# Designing a nanobody against a Rieske domain protein

The target was a Rieske 2Fe-2S domain-containing protein from Rhabdothermincola.

Target sequence: MGWTPVARSETVEPGAVVEITLDGREVVLWRGRSGVICVMDARCPHQWSPLGAEGRVDGDELVCTAHFWRFDREGCGTKVTVLGRRDPKADIRVHPSRERDGVVEVLLGTAQLEGPPQAEGGVAR

Starting nanobody, numbered sequentially along the chain: DVQLQESGGGLVQAGGSLRLSCAASGSIDRLYEIGWWRQAPGKEREFVARIFAGGKTQLADSVKGRFTISIDSAENTLALQMNRLKPEDTAVYYCFAYDGNDYWGQGTQVTVSS

Modelled complex:
């Protein structure tokens, strides 16, 4: 178990969402205005939307544009009302990550990526 | 449940203006989306405008620059200001709201004469 180099830091510009596969897991690398790297599962927990294609960075949050769920750097999910109130939603898994010598590294050695939650049956959208 | 009541429709000459209102029975602050759709005779209902995510707006390409959508939070109402109206804007205009469930108003007729 250890830190695995996965990308050069320069490839993850502020506002970019870079999807890669790590040890059979799809993840996205992104950074917001803070400049801090974040590595998350590539699938939105709502309806398994692909964040590599559907994710957009806003401030220090990743927004799934399918239904506009937002995830902070700790993976806490929210959805924003028309007037700006934040409602809690399901969280997304965040993978420990760091930058060393211009390289993004991710800490591997944990559980297998689980399949999507079932999309039907009235989960908040 | 959210109940929606439209008003402000009517007959107007091309180039004129109308302002539609939609009164909501519950607080607008509990909604994730509120907006307007329209349906012309013989056509499917089509998107016009919405407000979402902290006040962001989206308008259909056909109405950009002519229509403005706004919320009056004190009155708990949604408004659609329609300027430079064209005959093709003739339709029943429906207020729409979303809080996890869809809600529709009964519609208000807008008729633009040439």
């Amino acid at each position: 178990m250890g830190w695995t180099p996965v990308a050069r830091s320069e490839t993850v510009e502020p506002g970019a969402v870079v999807e890669i596969t790590l040890d059979g897991r799809e993840v996205v690398l992104w950074r917001g205005r803070s400049g801090v790297i974040c590595v998350m599962d590539a699938r939105c927990p709502h309806q398994w939307s692909p964040l590599g294609a559907e994710g957009r960075v806003d401030g220090d949050e990743l927004v799934c544009t399918a239904h506009f769920w937002r995830f902070d750097r700790e993976g806490c999910g929210t959805k924003v009302t028309v007037l700006g109130r934040r409602d809690p939603k399901a969280d997304i898994r965040v993978h420990p990550s760091r930058e060393r010598d211009g390289v993004v590294e991710v800490l591997l050695g944990t559980a297998q990526l689980e399949g999507p939650p079932q999309a039907e049956g009235g989960v908040a959208r | 449940d959210v109940q929606l009541q439209e008003s402000g429709g009517g007959l107007v000459q091309a180039g004129g203006s109308l302002r539609l209102s939609c009164a909501a029975s519950g607080s607008i602050d509990r909604l994730y989306e509120i907006g307007w759709w329209r349906q012309a005779p013989g056509k499917e209902r089509e998107f016009v405008a919405r407000i979402f995510a902290g006040g962001k707006t989206q308008l259909a390409d056909s109405v950009k620059g002519r229509f403005t959508i706004s919320i009056d939070s004190a009155e708990n109402t949604l408004a659609l200001q329609m300027n430079r109206l064209k005959p093709e804007d003739t339709a029943v205009y429906y207020c729409f709201a979303y809080d996890g469930n869809d809600y529709w108003g009964q519609g208000t007729q807008v008729t633009v004469s040439s």

Every structure and outcome described here came from computation, and none was measured at the bench.

## CDR1 and CDR2 along the target's strands

The first design changed the starting nanobody by Y32→N/I51→Y. In CDR1, Y32 had packed against target K79, V80, T81 and D87 and hydrogen-bonded to D87 and K89, while I51 in CDR2 only grazed target V82. The design was predicted to bind far more weakly. No reliable pose emerged, and either the lost ring or the added bulk could have been responsible.

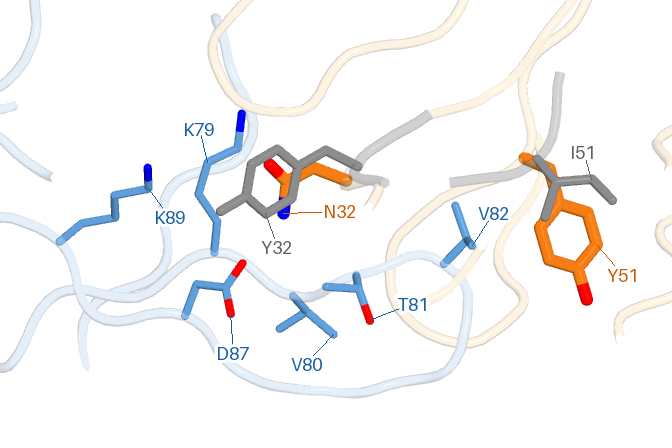
The Y32→N/I51→Y swaps near target K79, V82, D87 and K89, with old side chains in gray, new ones in orange and target residues in blue. These views use one predicted model apiece and draw its polar contacts as dashes; the description keeps to bonds found in a majority of the models.

Y32→T/A53→V replaced the same tyrosine along with a CDR2 alanine that lightly touched target V80, T81 and V82. The modelled interaction became much weaker. The binder could not be placed with confidence, and the effects of the two swaps could not be separated.

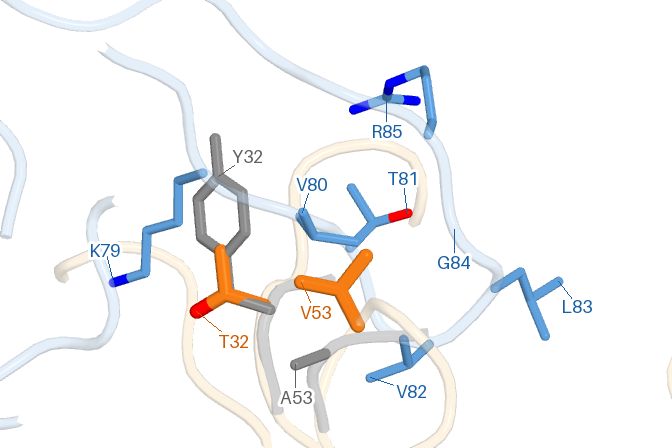
The Y32→T/A53→V swaps beside target K79, V80, T81 and V82.

E33→F altered a CDR1 glutamate that scarcely reached target V82. Predicted binding was essentially unchanged, so the starting nanobody remained the parent sequence. F33 packed on target F68, binder A53 settled against target V80, and binder K56 formed a salt bridge with target D58. However, binder Y98 lost its hold on target R125, and the gains and losses may have cancelled.

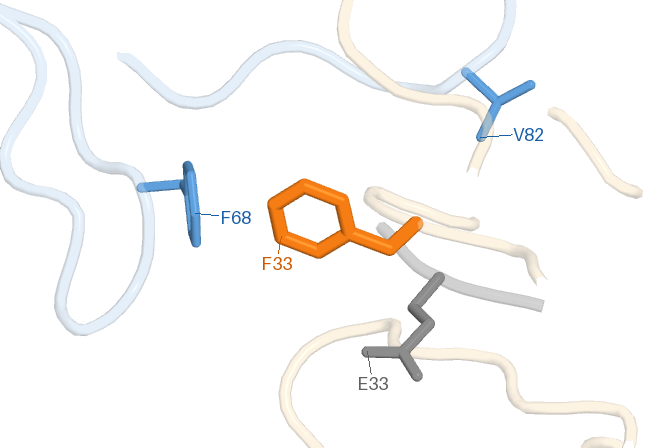
The E33→F swap with target F68 and V82.

Y32→Q changed only the tyrosine lying across target K79 to T81. This design was predicted to bind more weakly. Its pose was uncertain, but the swap stood alone, which suggested that a flexible amide could not replace a broad ring with a hydrogen-bonding tip.

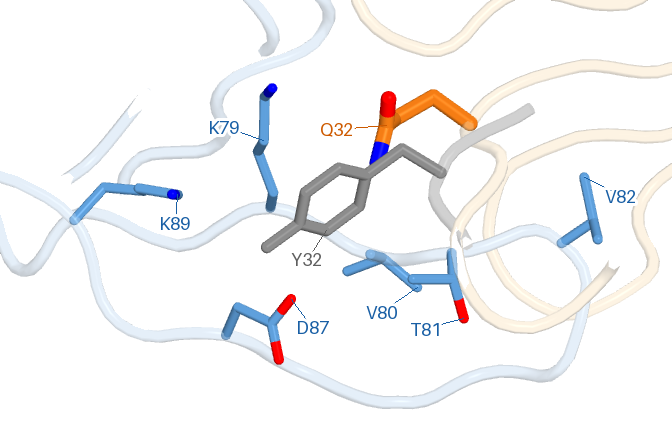
The Y32→Q swap among target K79, V80, T81, D87 and K89.

Next came D29→F/G54→N. D29 in CDR1 had hydrogen-bonded to target T81 and R85, packed on L83 and made a salt bridge with R85. G54 in CDR2 had formed a backbone hydrogen bond with target T81. Predicted binding weakened sharply. Without a trustworthy pose, there were no contacts to explain why.

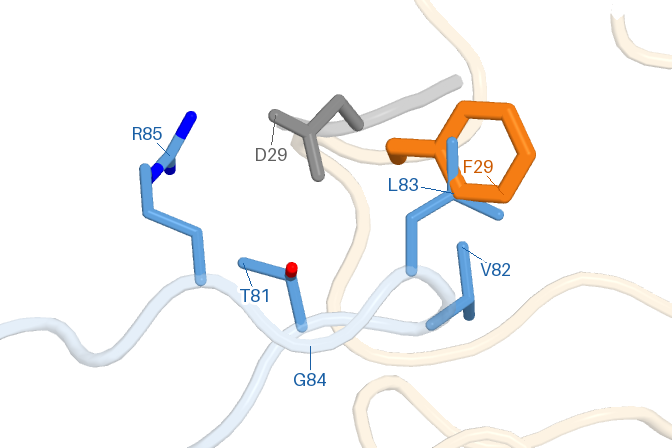
The D29→F swap near target T81, L83 and R85.

## CDR3 at the end of the target chain

Y98→N replaced a CDR3 tyrosine that packed on target R125 and hydrogen-bonded to its backbone. The design was predicted to bind more tightly and became the parent sequence. N98 only brushed target K79 and R125, so its own contacts did not explain the gain. A smaller residue may have let the neighbouring loop settle more comfortably.

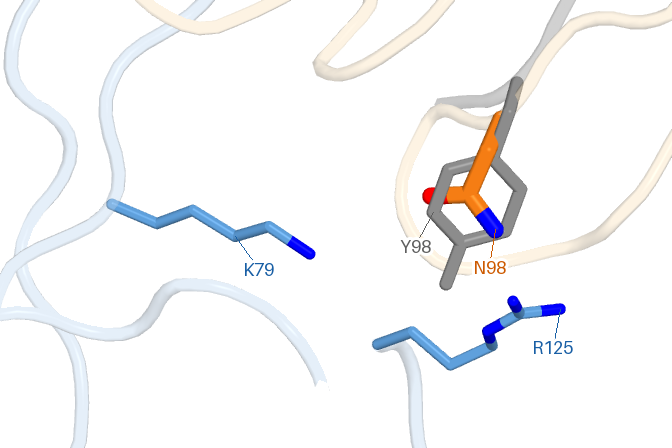
The Y98→N swap with target K79 and R125.

## Around target R70 and the V82–L83 loop

D29→I exchanged the aspartate that contacted target T81, L83 and R85 for a branched hydrocarbon. The modelled interaction stayed about the same, and the swap was not kept. I29 retained only a backbone hydrogen bond to target R85. The salt bridge had apparently been worth little, as is common where charges are exposed to water.

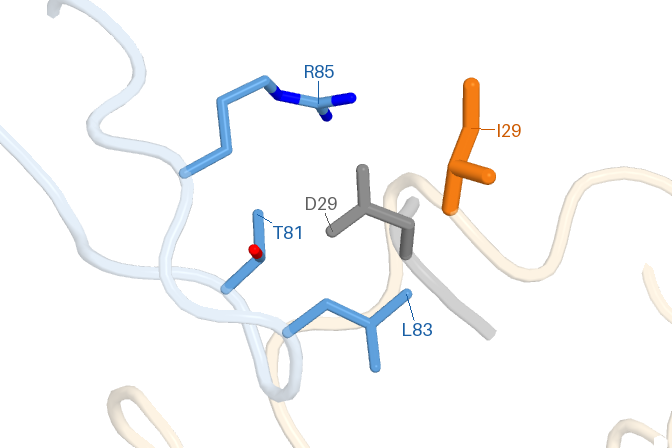
The D29→I swap beside target T81, L83 and R85.

D29→H/A53→E changed that aspartate again, together with the alanine at the edge of target V80 to V82. The modelled interaction got stronger, and both swaps entered the parent sequence. H29 kept just the backbone bond to target R85. E53 packed on target F68 and V80 and formed a salt bridge with R70, although binder K56 now also lay near that positive charge. The contacts made E53 a plausible contributor, but neither swap was tested alone.

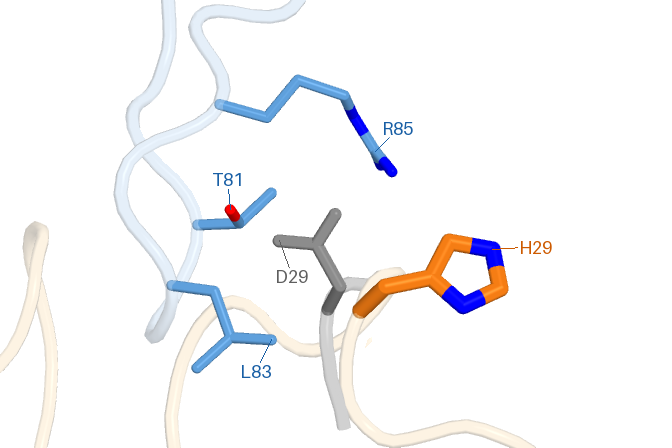
The D29→H swap beside target T81, L83 and R85.

G54→W put a large side chain on a residue whose backbone hydrogen-bonded to target T81 and V82. Tighter binding was predicted, and this design became the parent sequence. W54 kept the bond to T81 and packed on target R70, V80 and G84. Binder H29 traded its backbone bond with target R85 for one with L83, binder I51 packed on target V82, and binder E53 left target F68. The indole probably helped by covering surface that glycine had left open, since its flat face suits both valine and arginine.

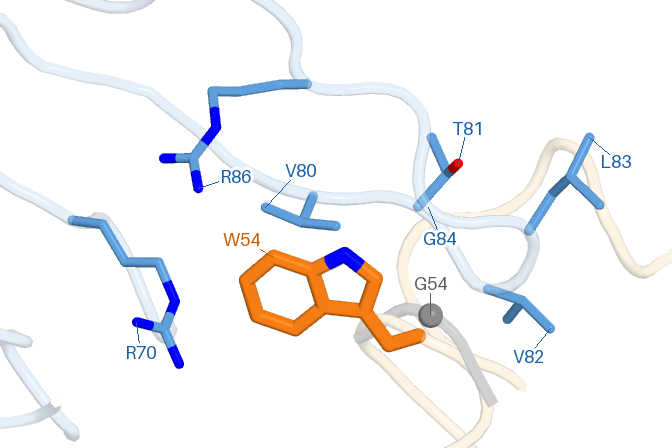
The G54→W swap with target R70, V80, T81, V82 and G84.

## The surface from target K79 to K89, and nearby R125

In Y32→F/N98→D, the tyrosine had been packing on target K79 to T81, D87 and K89, with hydrogen bonds to the last two, while N98 lay at the fringe of target K79 and R125. The design was predicted to bind much more weakly. F32 kept most of the packing but lost K89 and the hydrogen bonds, and D98 remained peripheral. Binder H29, I51 and G100 also lost contacts with target L83, V82 and R125, respectively. The missing hydroxyl was a likely cause, though the new charge at position 98 could have contributed.

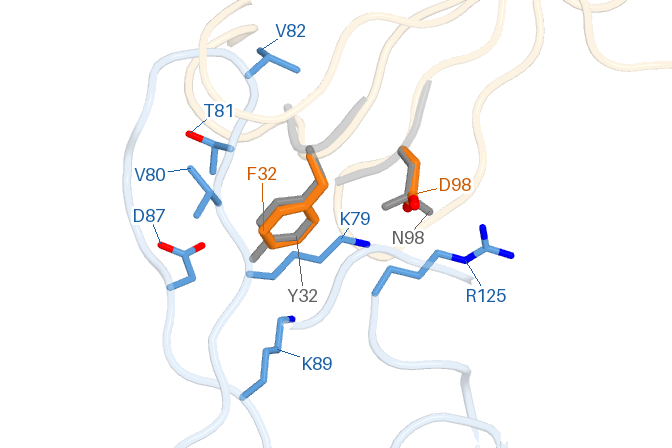
The Y32→F/N98→D swaps with target K79, D87, K89 and R125.

Y32→N, now on its own, replaced the ring that reached target D87 and K89. The modelled interaction was far weaker. No dependable pose was found. Asparagine can form hydrogen bonds, but it was probably too short to cover the strand and reach those partners.

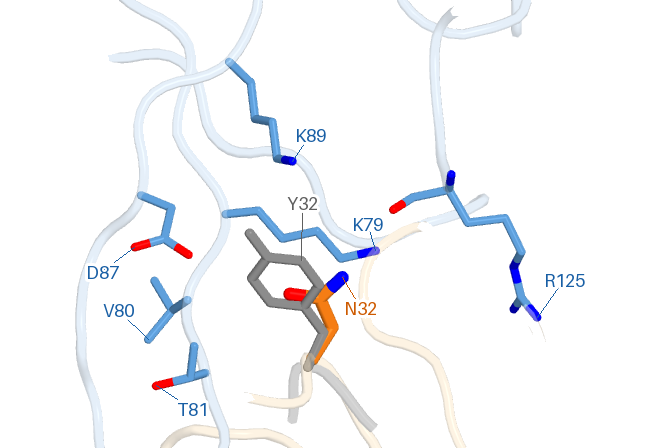
The Y32→N swap near target K79, V80, T81, D87 and K89.

L31→N changed a CDR1 leucine whose contact was a backbone hydrogen bond with target V82. Much weaker binding was predicted. The pose was unreliable, and the old contact offered no direct explanation, because asparagine has the same backbone groups. The leucine side chain may have held CDR1 in shape.

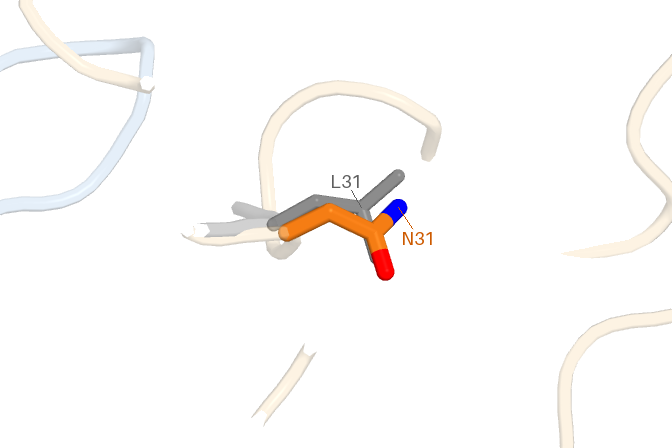
The L31→N swap, with no target residue near enough to be drawn.

G100→L added a side chain to a CDR3 glycine that formed a backbone hydrogen bond with target R125. The modelled interaction weakened greatly. L100 packed on target A124, but the bond to R125 disappeared, as did binder H29's backbone bond to target L83 and binder Y32's packing on target K89. Glycine may have allowed a close approach or a backbone turn that leucine could not.

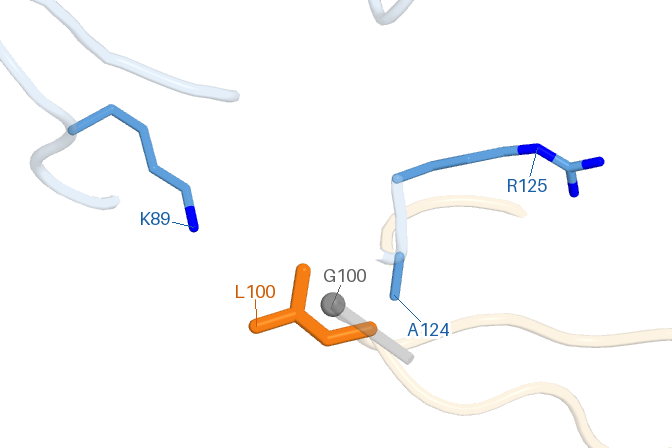
The G100→L swap with target K89, A124 and R125.

Y32→D placed an acid where the tyrosine had hydrogen-bonded to target D87 and K89. This design was predicted to bind far more weakly. D32 made a salt bridge with K89, packed on target K79 and joined it in a backbone hydrogen bond, but also sat near the like charge of D87. Binder I28, L31 and I34 gained packing on target L83 or V82, while binder W54 lost target R70 and V80 and binder H29 lost its backbone bond to L83. The new contacts apparently could not make up for the missing ring and the repulsion.

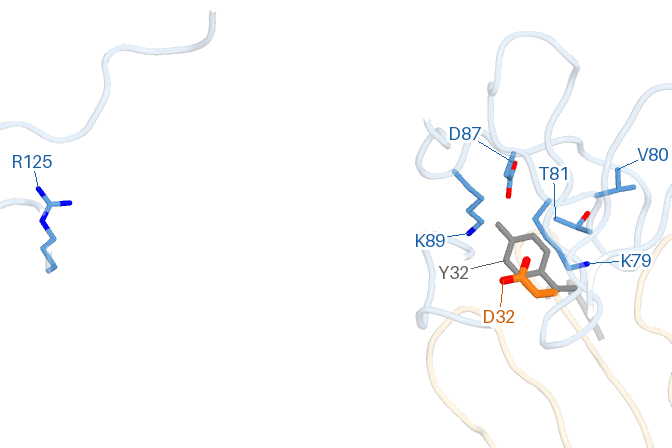
The Y32→D swap among target K79, V80, T81, D87 and K89.

Y32→N/N98→S combined a change to the tyrosine spanning target K79 to K89 with one to the asparagine skimming target K79 and R125. Predicted binding fell steeply. No convincing pose was obtained. Y32→N had done the same alone, so little could be learned about serine.

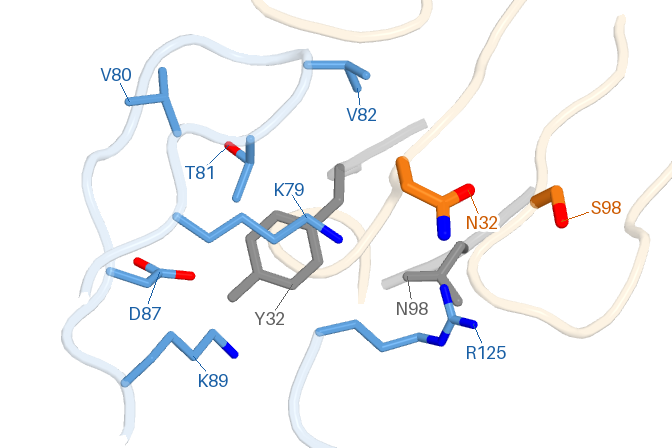
The Y32→N/N98→S swaps with target K79, D87, K89 and R125.

L31→N/N98→W altered the leucine whose backbone paired with target V82 and the same lightly engaged asparagine. The modelled interaction got much weaker. The binder's position was again uncertain, and L31→N could have accounted for the result without the tryptophan.

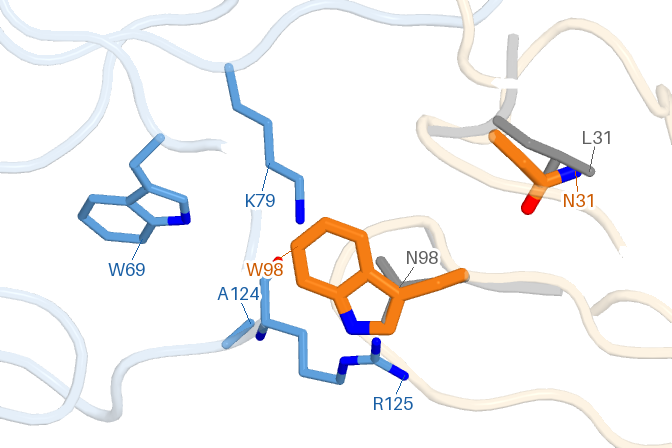
The L31→N/N98→W swaps, with target W69, K79, A124 and R125 drawn.

## What the target wants from a binder

The best design carried D29→H/A53→E/G54→W/Y98→N. It was predicted to bind far more tightly than the starting nanobody, with a confidently modelled interface.

Final sequence: DVQLQESGGGLVQAGGSLRLSCAASGSIHRLYEIGWWRQAPGKEREFVARIFEWGKTQLADSVKGRFTISIDSAENTLALQMNRLKPEDTAVYYCFANDGNDYWGQGTQVTVSS

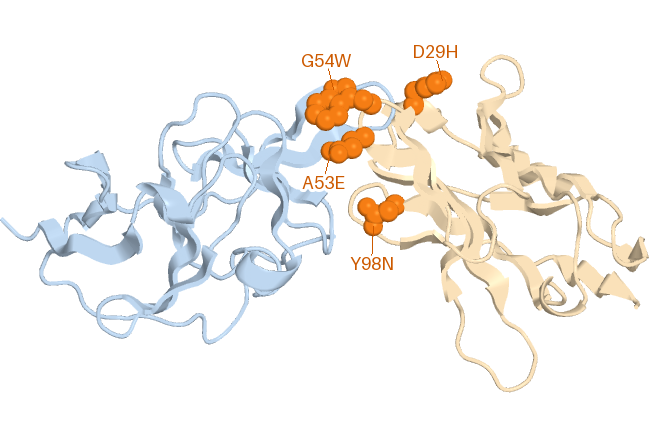
The whole final complex, with the target in pale blue, the binder in pale orange and the side chains that differ from the start as orange spheres.

The predictions favored an interface built on backbone hydrogen bonds, from binder H29, L31, W54 and G55 to target T81 through L83, with aromatic side chains on either side. Tyrosine was preferred at binder position 32, where it covered target K79 to T81 and hydrogen-bonded to D87 and K89. Every design that replaced it was predicted to bind more weakly. Tryptophan was favored at position 54, against target R70, V80 and G84, and binder I51 and F52 added packing on target V82 and F68.

Around this core, binder E53, K56 and D102 paired with the opposite charges of target R70, D58 and R125, although none was tested in isolation. Binder position 29 did not need an acid, and position 98 did better with asparagine than with tyrosine.

The predictions argued against short polar or acidic residues at binder position 32, asparagine in place of L31, and a bulky residue such as leucine in place of G100. Those last two residues met the target through their backbones, yet their identity still mattered to predicted binding.